# Side chain choices in a minibinder for ribosomal protein uS5

The starting design was a helical minibinder of 64 residues, modelled with its first two helices lying against small ribosomal subunit protein uS5 from Anaplasma marginale.

Target sequence: MSVDKKPRAAHDSHDLSELLVSVRRVSKVVKGGRRFSFSVLVVVGDEKGRVGCGMGKHAEVSEAKIKAVNAAKKSMIRVYLRESRTLHHDVEAKFCASRVVLRSARVGTGIIAGGSVRAVFEVLGVQDVVAKIIGSSNPHSVIYAVFAAFKNMLSPKQVAGKRSRKVGEVIENR

Starting binder: DEDQRDAERIANLYVEFRAKYPGNERLQRINMRNLRGTLRGNFGMSREEADAVMEERRAKYLAQ

Predicted starting complex, target first:
């Protein structure tokens, strides 16, 4: 393992994993004809519970990618994982024509998810999860539905409270 | 051919991204799947056509 070989911690983002989820070439009618521009969708994460997504658009695809990565870094959220491995509870959400259902899973299940959703879980650092996509499988709709589902998730403290237990009792009970 | 040039530009981004994570086979596999979908969606390529573009760009990138 080479985690500590390079003192690059000053940039704080040197350990982020980035995945290009989709690139779309779109046409635009302008004076003098038709132009293309590129829309890039990216997910980023630290494989330790932080994840973000972002889009960028530019006439040059490499510039669109840079914009998408920067947007994704600015939108990062923390997802509280159970045992640094899976979700604390099942959750679902909708975005446009897509609905996603995310379920926690026991050790050894792996990531059972369609390609776009798998990308999110991989950069998030989830090891065991089952995800189902209902409706549109459009990457944009699906990714934003997943992030909406993450925002619906309860923290570990809220889970303890939902079971009518004090925080001290939760610690005592594990 | 504008479509061919744009397909190569897009493929180069994915190949470049792959090189950033050389030891992470799972991320590289996802990256390749995403590229294939991107080529098919933007340019109407068959799976075989998309795979050919992917392999050509990998070979050129490795050869410098």
């Amino acid at each position: 393992m080479s985690v500590d070989k390079k003192p690059r911690a000053a940039h704080d983002s040197h350990d982020l994993s980035e995945l290009l989820v989709s690139v779309r070439r779109v046409s635009k009618v302008v004076k003098g004809g038709r132009r293309f521009s590129f829309s890039v969708l990216v997910v980023v994460g630290d494989e330790k519970g932080r994840v973000g997504c972002g889009m960028g658009k530019h006439a040059e695809v490499s510039e669109a990618k840079i914009k998408a990565v920067n947007a994704a870094k600015k939108s990062m959220i923390r997802v509280y994982l159970r045992e640094s491995r899976t979700l604390h509870h099942d959750v679902e959400a909708k975005f446009c024509a897509s609905r996603v259902v995310l379920r926690s899973a026991r050790v050894g299940t792996g990531i059972i998810a369609g390609g776009s959703v798998r990308a999110v879980f991989e950069v998030l650092g989830v090891q065991d999860v089952v995800a189902k996509i209902i409706g549109s499988s459009n990457p944009h709709s699906v990714i934003y539905a997943v992030f909406a589902a993450f925002k619906n998730m309860l923290s570990p403290k809220q889970v303890a409270g939902k079971r009518s237990r004090k925080v001290g009792e939760v610690i005592e009970n594990r | 051919d504008e479509d061919q040039r744009d397909a190569e530009r897009i493929a180069n981004l994915y190949v470049e991204f792959r090189a950033k994570y050389p030891g992470n086979e799972r991320l590289q596999r996802i990256n390749m799947r995403n590229l294939r979908g991107t080529l098919r969606g933007n340019f109407g390529m068959s799976r075989e056509e998309a795979d050919a573009v992917m392999e050509e760009r990998r070979a050129k990138y490795l050869a410098q």

On binder helix 1, Ile10, Leu13, Tyr14 and Phe17 covered a largely hydrophobic surface that included target Leu19, Leu20, Val23, Phe38 and Val61. Salt bridges flanked this patch, joining binder Asp3 and Asp6 to target Arg25, and binder Lys20 to target Glu18. Helix 2 followed the target strand containing Leu20 and Val23, hydrogen bonding to its backbone through binder Asn34 and Asn42.

All structures and binding effects here were predicted from modelled interfaces, not measured. Each design was made from, and compared with, the best one so far, called the parent.

Design 1. In our computational screen, I10F with Y21H was predicted to probably weaken binding. Phe10 kept the isoleucine's contacts with target Val23 and Phe38 and also reached Val61. His21, however, lost the tyrosine's hydrogen bonds to the backbone of target Leu16 and Glu18, which may have outweighed the extra packing.

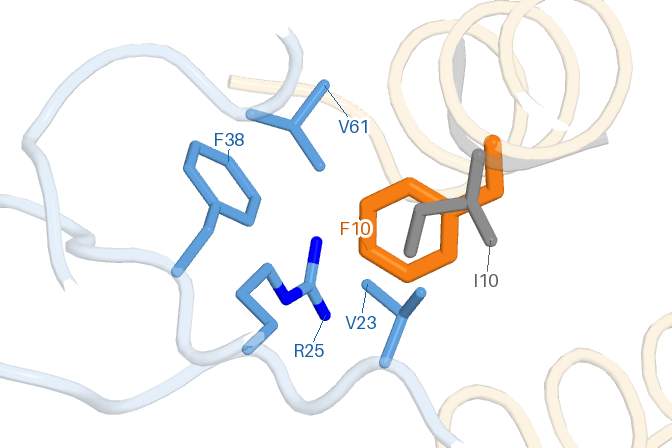
I10F beside target Val23, Phe38 and Val61, with the old side chain gray, the new one orange and target residues blue. Only one of the repeated predictions is pictured each time, with dashes for its possible hydrogen bonds; the description keeps to bonds found in a majority of the models.

Design 2. The F17L, L27E and T38W variant fell far below the parent in predicted binding. Trp38 spread along the target strand, but Leu17 let go of target Glu18 and Leu19. Glu27 exchanged a hydrophobic contact with target Leu19 for a place near target Glu122, so lost packing and charge repulsion were both plausible costs.

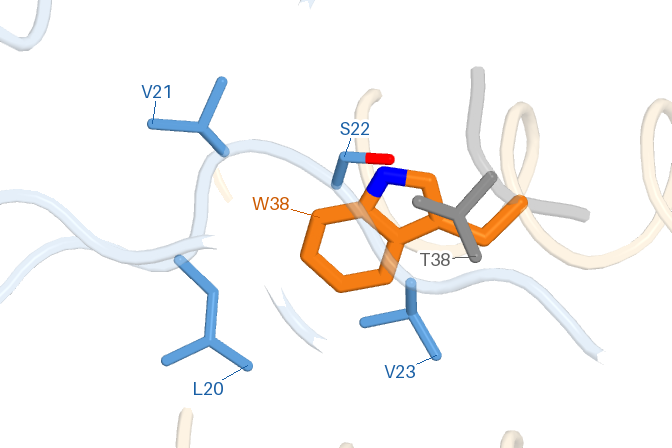
T38W with target Leu20, Val21, Ser22 and Val23.

Design 3. With R9Q and T38V, the modelled association seemed to deteriorate. Gln9 met target Phe38 and bonded to the backbone of Val61, which the arginine had only grazed. Val38 added target Ser22 to the threonine's contact with Val23. These gains do not explain the decline, though binder Leu13 and Asn42 lost some packing.

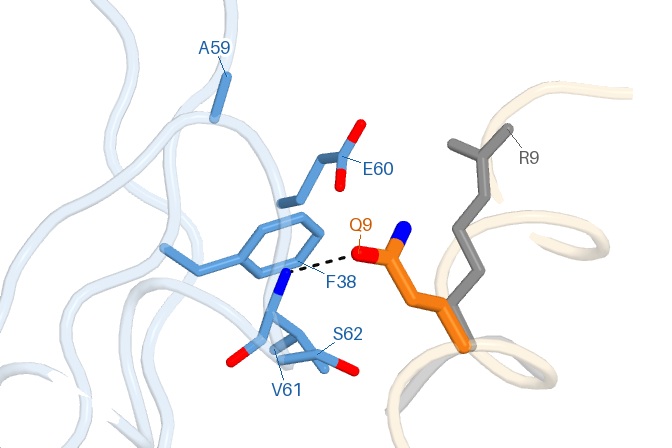
R9Q with target Phe38, Glu60 and Val61.

Design 4. Together, D6L, R9I and Y14I were predicted to weaken binding greatly. Ile9 settled against target Phe38 and Val61, but Ile14 lost the tyrosine's hold on target Leu20 and Val23. Binder positions 3 and 6 gave up their salt bridges to target Arg25, although Glu2 formed one. Binder Ile10 also came away, suggesting a broadly loosened helix 1.

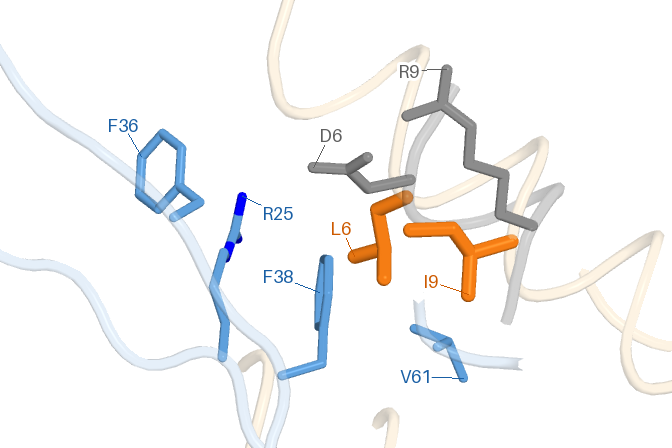
D6L and R9I with target Arg25, Phe38 and Val61.

Design 5. The I10Y and Y21D variant's computed binding greatly underperformed the parent's. The binder could not be placed reliably, leaving its new contacts unknown. Tyrosine may be too bulky for the isoleucine's spot against target Val23 and Phe38, and Asp21 may have brought a negative charge too near target Glu18.

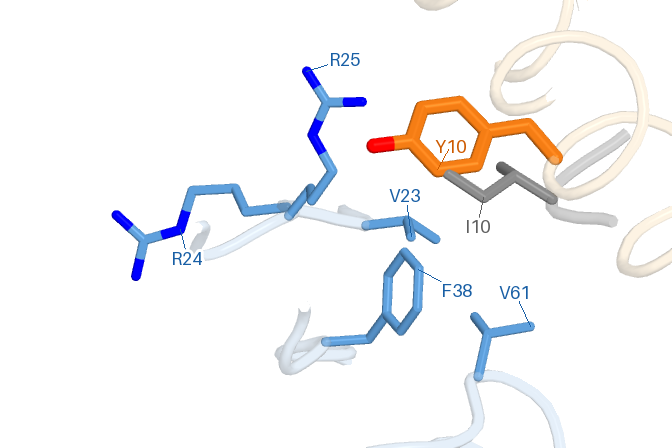
I10Y with target Val23, Phe38 and Val61.

Design 6. With D6Q and N34L, the predicted association appeared to weaken. Gln6 held target Arg25 by a hydrogen bond in place of a salt bridge. Leu34 lay against target Leu19 and Val21, but its nonpolar side chain could not reproduce the asparagine's bond to the backbone of target Leu20. Neither change was tested alone.

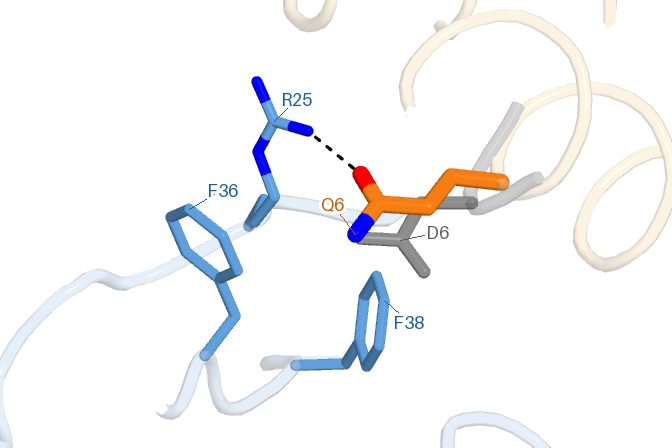
D6Q with target Arg25, Phe36 and Phe38.

Design 7. Our screen predicted that L27Y with T38N would weaken binding. Tyr27 retained the leucine's contact with target Leu19 and added hydrogen bonds to target Ser17 and Glu47. Asn38 bonded to the backbone of target Val23, a residue the threonine had simply rested against. These favorable-looking contacts leave the result unexplained.

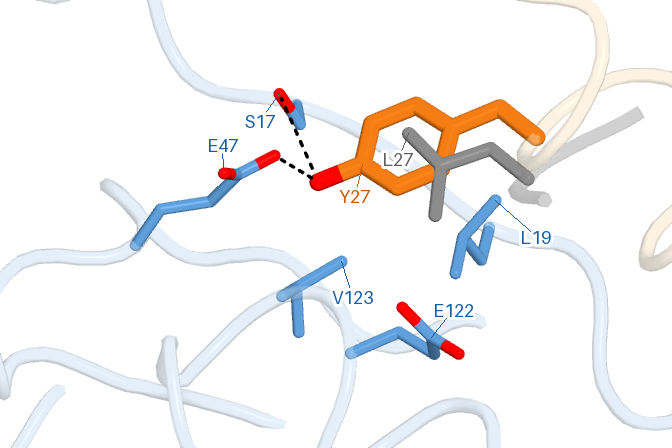
L27Y with target Ser17, Leu19 and Glu47.

Design 8. The D6W, N24Y and N42W variant trailed the parent by a wide margin in predicted binding, and no dependable arrangement emerged. Binder Asn24 had only brushed target Glu47, but Asp6 had paired with target Arg25, and Asn42 had bonded to the backbone of target Val23 and Arg25. Large aromatic rings may fit poorly at these polar sites.

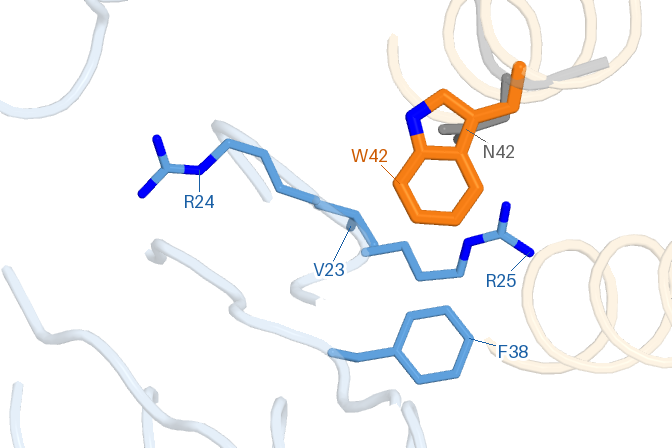
N42W near target Val23, Arg24 and Arg25, with the old binder laid onto the new pose.

Design 9. With D6S and N34L, the computed association probably deteriorated. Ser6 kept target Phe38 within reach but offered Arg25 only a neutral hydrogen bond. Leu34 again traded a backbone bond for nonpolar contact, here with target Leu19, Leu20 and Val21. Binder Ile10 and Leu27 also lost packing, which may have contributed.

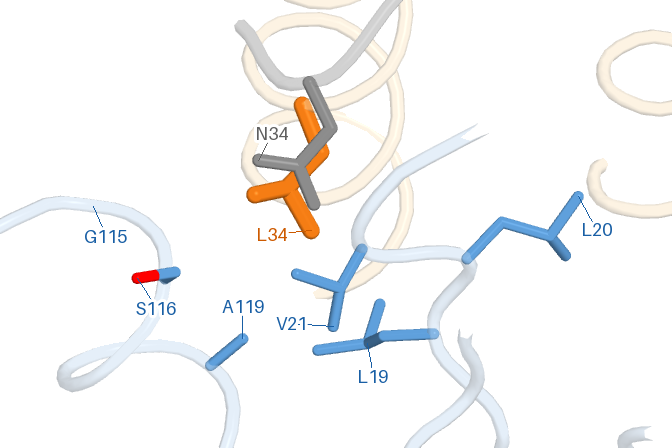
N34L with target Leu19, Leu20 and Val21.

Design 10. The pair E2I and D6Q was predicted to leave binding about unchanged, and the starting design remained the parent. Ile2 lost the glutamate's contact with target Phe36, while Gln6 replaced the salt bridge to target Arg25 with a hydrogen bond. That bridge therefore seemed dispensable here, perhaps offset by a new one between binder Arg9 and target Glu60.

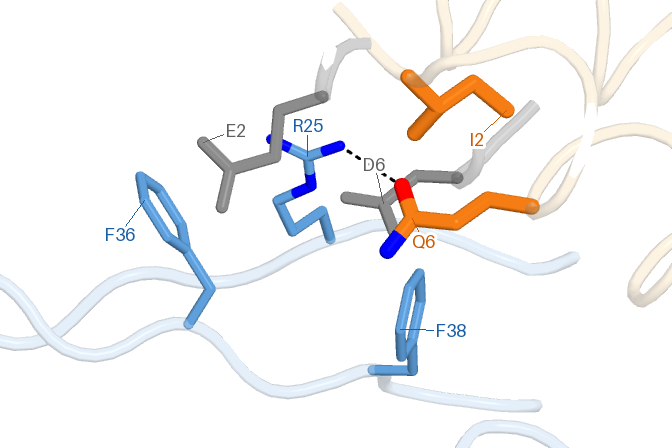
D6Q and E2I with target Arg25, Phe36 and Phe38.

Design 11. The D6M and K20A variant's modelled binding underperformed the parent's. Met6 touched target Phe38 but no longer engaged Arg25, and Ala20 could not replace the lysine's pairing with target Glu18. Removing charge pairs at both ends of helix 1 may have loosened it, as binder Ile10 and Leu13 also shed contacts.

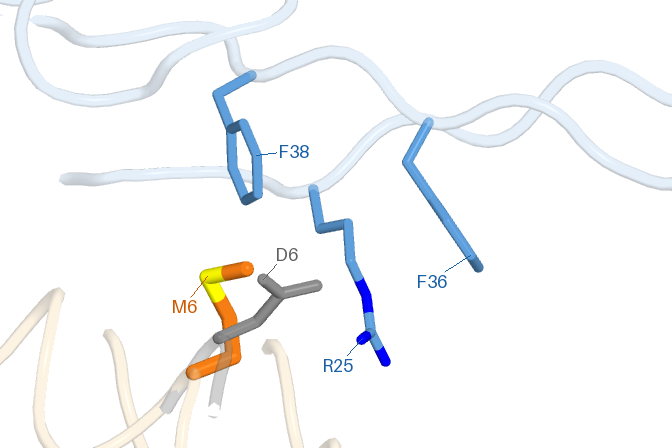
D6M with target Arg25, Phe36 and Phe38.

Design 12. With L27Y and T38D, the predicted association improved, and this design became the parent. Tyr27 kept its position's contact with target Leu19 and added bonds to target Ser17 and Glu47, while Asp38 gained a bond to the backbone of target Val23. Design 7 differed only in having Asn38, so aspartate was the favored partner for Tyr27. Their contacts at position 38 were alike. The negative charge might suit a target strand carrying Arg24 and Arg25, although Asp38 formed no salt bridge.

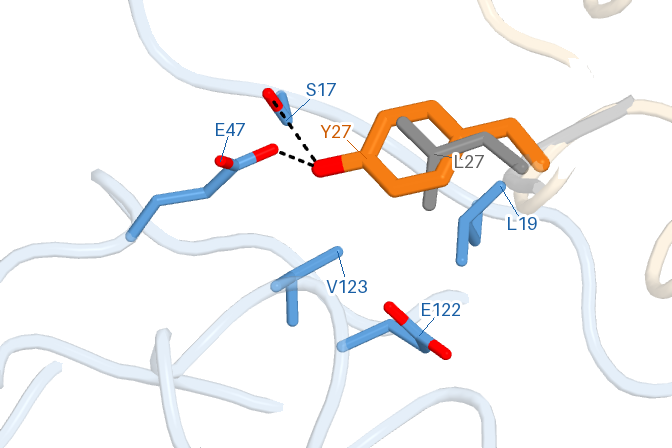
L27Y with target Ser17, Leu19, Glu47 and Glu122.

Design 13. In the screen, D6I, F17M and F43Y were predicted to weaken binding sharply. Ile6 lay against target Arg25, Phe36 and Phe38 without the salt bridge, and Met17 lost the phenylalanine's contact with target Leu19. Tyr43 drew back from target Arg25, whose backbone also lost its bond to binder Asn42. Several losses around one arginine may have added up.

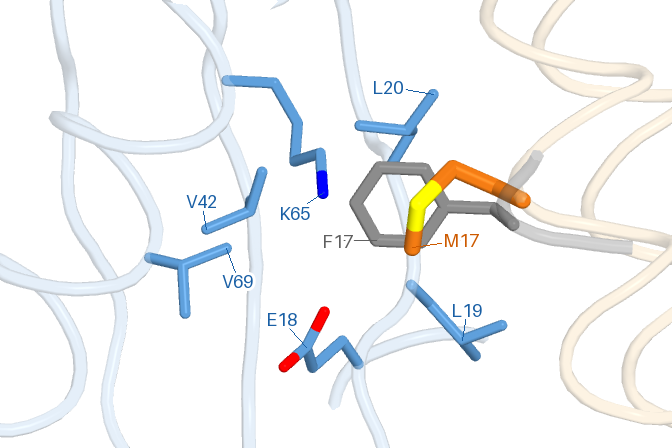
F17M with target Glu18, Leu19, Leu20 and Lys65.

Design 14. The D6L, L13W and R26K variant fell far short of the parent in computed binding, with no trustworthy placement on the target. Tryptophan may have crowded the space Leu13 occupied beside target Leu20 and Lys65. Leu6 also removed a charge facing target Arg25, whereas Lys26 retained the charge that had paired with target Glu122.

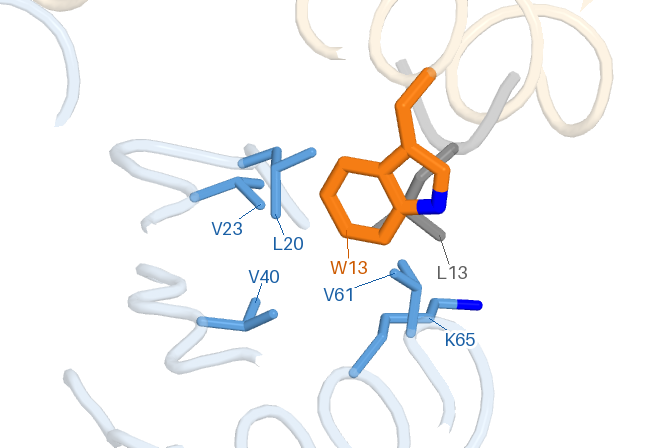
L13W with target Leu20, Val61 and Lys65.

Design 15. With L13Q, K20F and N42W, the modelled association seemed to deteriorate severely. The complex was too uncertain to read new contacts from. The substitutions removed a hydrophobic partner for target Leu20, a charged partner for target Glu18 and an amide that bonded to the target backbone. Any of these could have mattered.

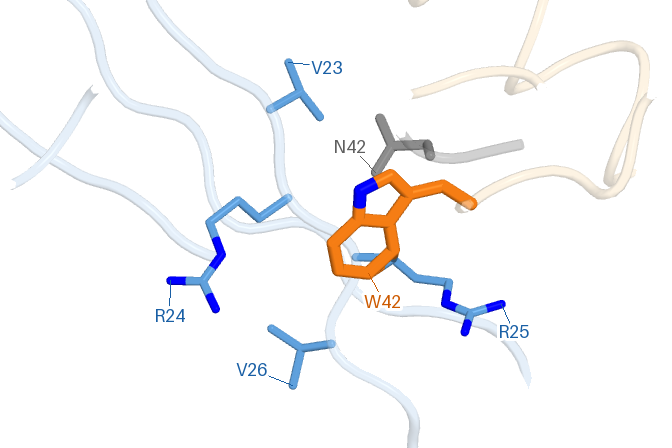
N42W with target Val23, Arg24, Arg25 and Val26.

Design 16. Combining D6Q, Q28N and N34L was predicted to weaken binding. Binder position 28 made no lasting target contact in either form. Gln6 gave up the salt bridge to target Arg25, and Leu34 reached target Gly115 and Ser116 at the expense of the backbone bond to Leu20. The outcome echoed design 6, which shared those two substitutions.

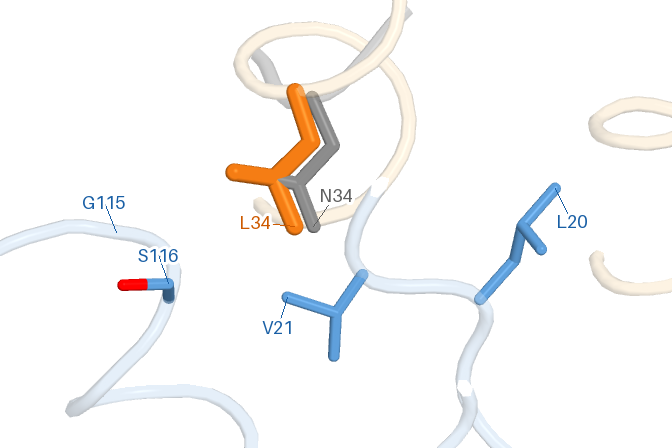
N34L with target Val21, Gly115 and Ser116.

Design 17. The K20L and R26N variant's predicted binding paralleled the parent's, and it was not carried forward. Salt bridges to target Glu18 and Glu122 disappeared, though Asn26 still touched the latter. Leu20 instead met target Pro7 and Arg8, and binder Glu16 engaged target Ser2 and Val3. These contacts near the target's N-terminus may have compensated.

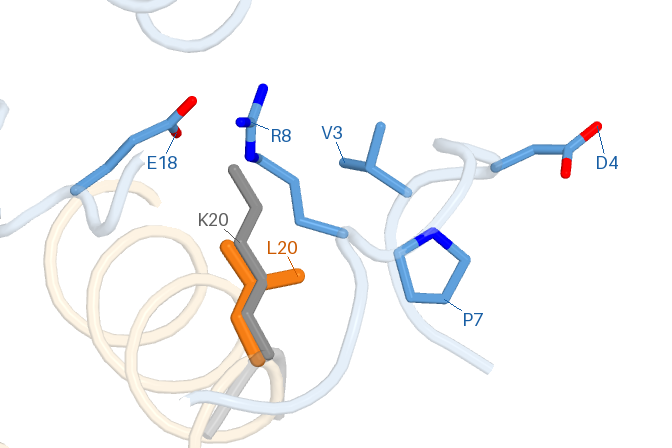
K20L with target Pro7, Arg8 and Glu18.

Design 18. With F17H and R58Y, the computed association improved, making this the new parent. Like phenylalanine, His17 set a ring against target Glu18 and Leu20, but it also hydrogen bonded to target Lys65 and the Glu18 backbone. Binder position 58, on helix 3, stayed clear of the target. Histidine was thus the likelier contributor, although no variant separated the two.

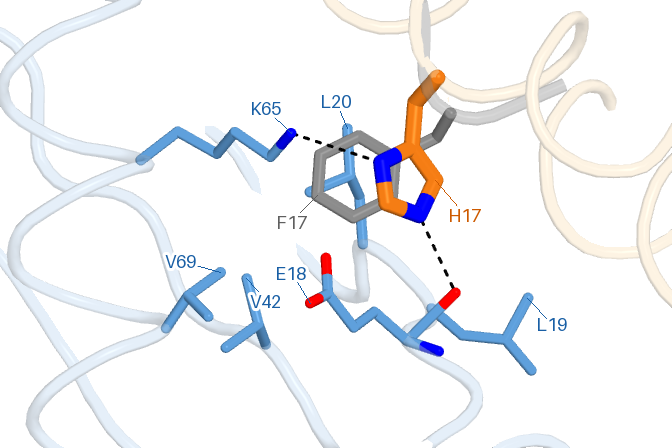
F17H with target Glu18, Leu20 and Lys65.

Design 19. In our screen, I30L, N31Q and N34L were predicted to strengthen binding slightly, and all were kept. Leu30 shifted from target Leu19 and Glu122 toward Gly115 and Ala119, while Leu34 met target Val21 and Gly115. Gln31, at a previously unengaged position, took over Asn34's bond to the backbone of target Leu20. That handover may explain why Leu34 was tolerated, though its earlier appearances had also all involved replacing Asp6.

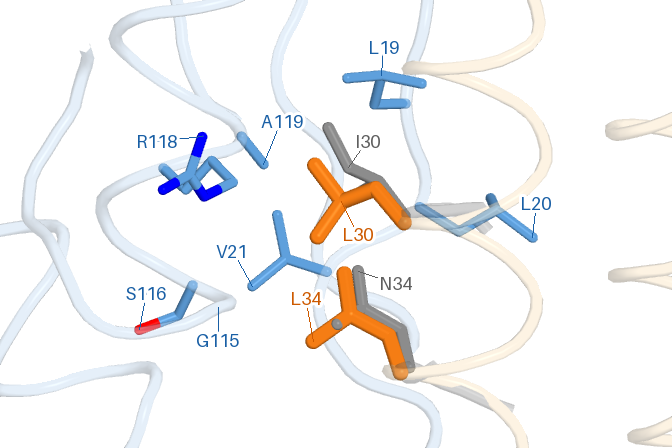
I30L and N34L with target Val21, Gly115, Arg118 and Ala119.

Design 19 was the best overall, with predicted binding far better than the start's and a confidently modelled interface. It carried F17H, L27Y, I30L, N31Q, N34L, T38D and R58Y.

Final binder: DEDQRDAERIANLYVEHRAKYPGNERYQRLQMRLLRGDLRGNFGMSREEADAVMEERYAKYLAQ

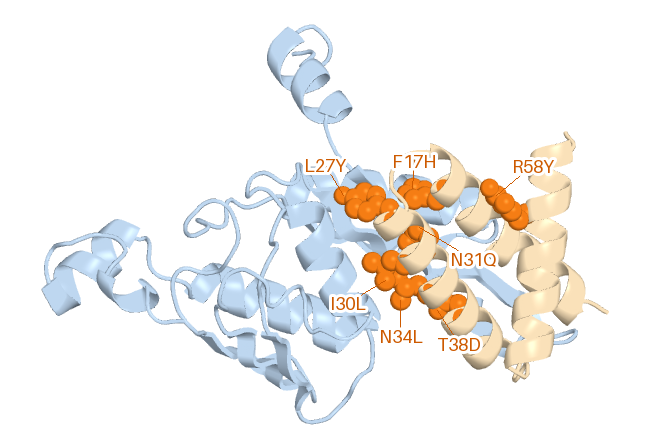
The final complex, with the target pale blue, the binder pale orange and side chains that differ from the start as orange spheres.

For this target, the predictions favor a binder that covers hydrophobic side chains while hydrogen bonding to the strand backbone from target Glu18 to Arg25. Binder Ile10, Leu13 and Tyr14 provide the cover around target Leu20, Val23 and Phe38, and leucines at binder positions 30 and 34 extend it toward target Gly115. The backbone bonds come from polar rings at binder positions 17 and 21, amides at 31 and 42, and aspartate at 38. That aspartate was preferred to asparagine alongside binder Tyr27, which combines packing with hydrogen bonds.

The predictions also favor keeping binder Asp6 opposite target Arg25, since no design replacing it improved, though one held level. The salt bridges from binder positions 20 and 26 appear more negotiable. Changes to avoid include bulky aromatics at binder positions 10, 13 and 42, an acid at 27 near target Glu122, and loss of the rings at 14 and 17 or the tyrosine at 21. Each of those cautions is an inference from substitutions made in combination.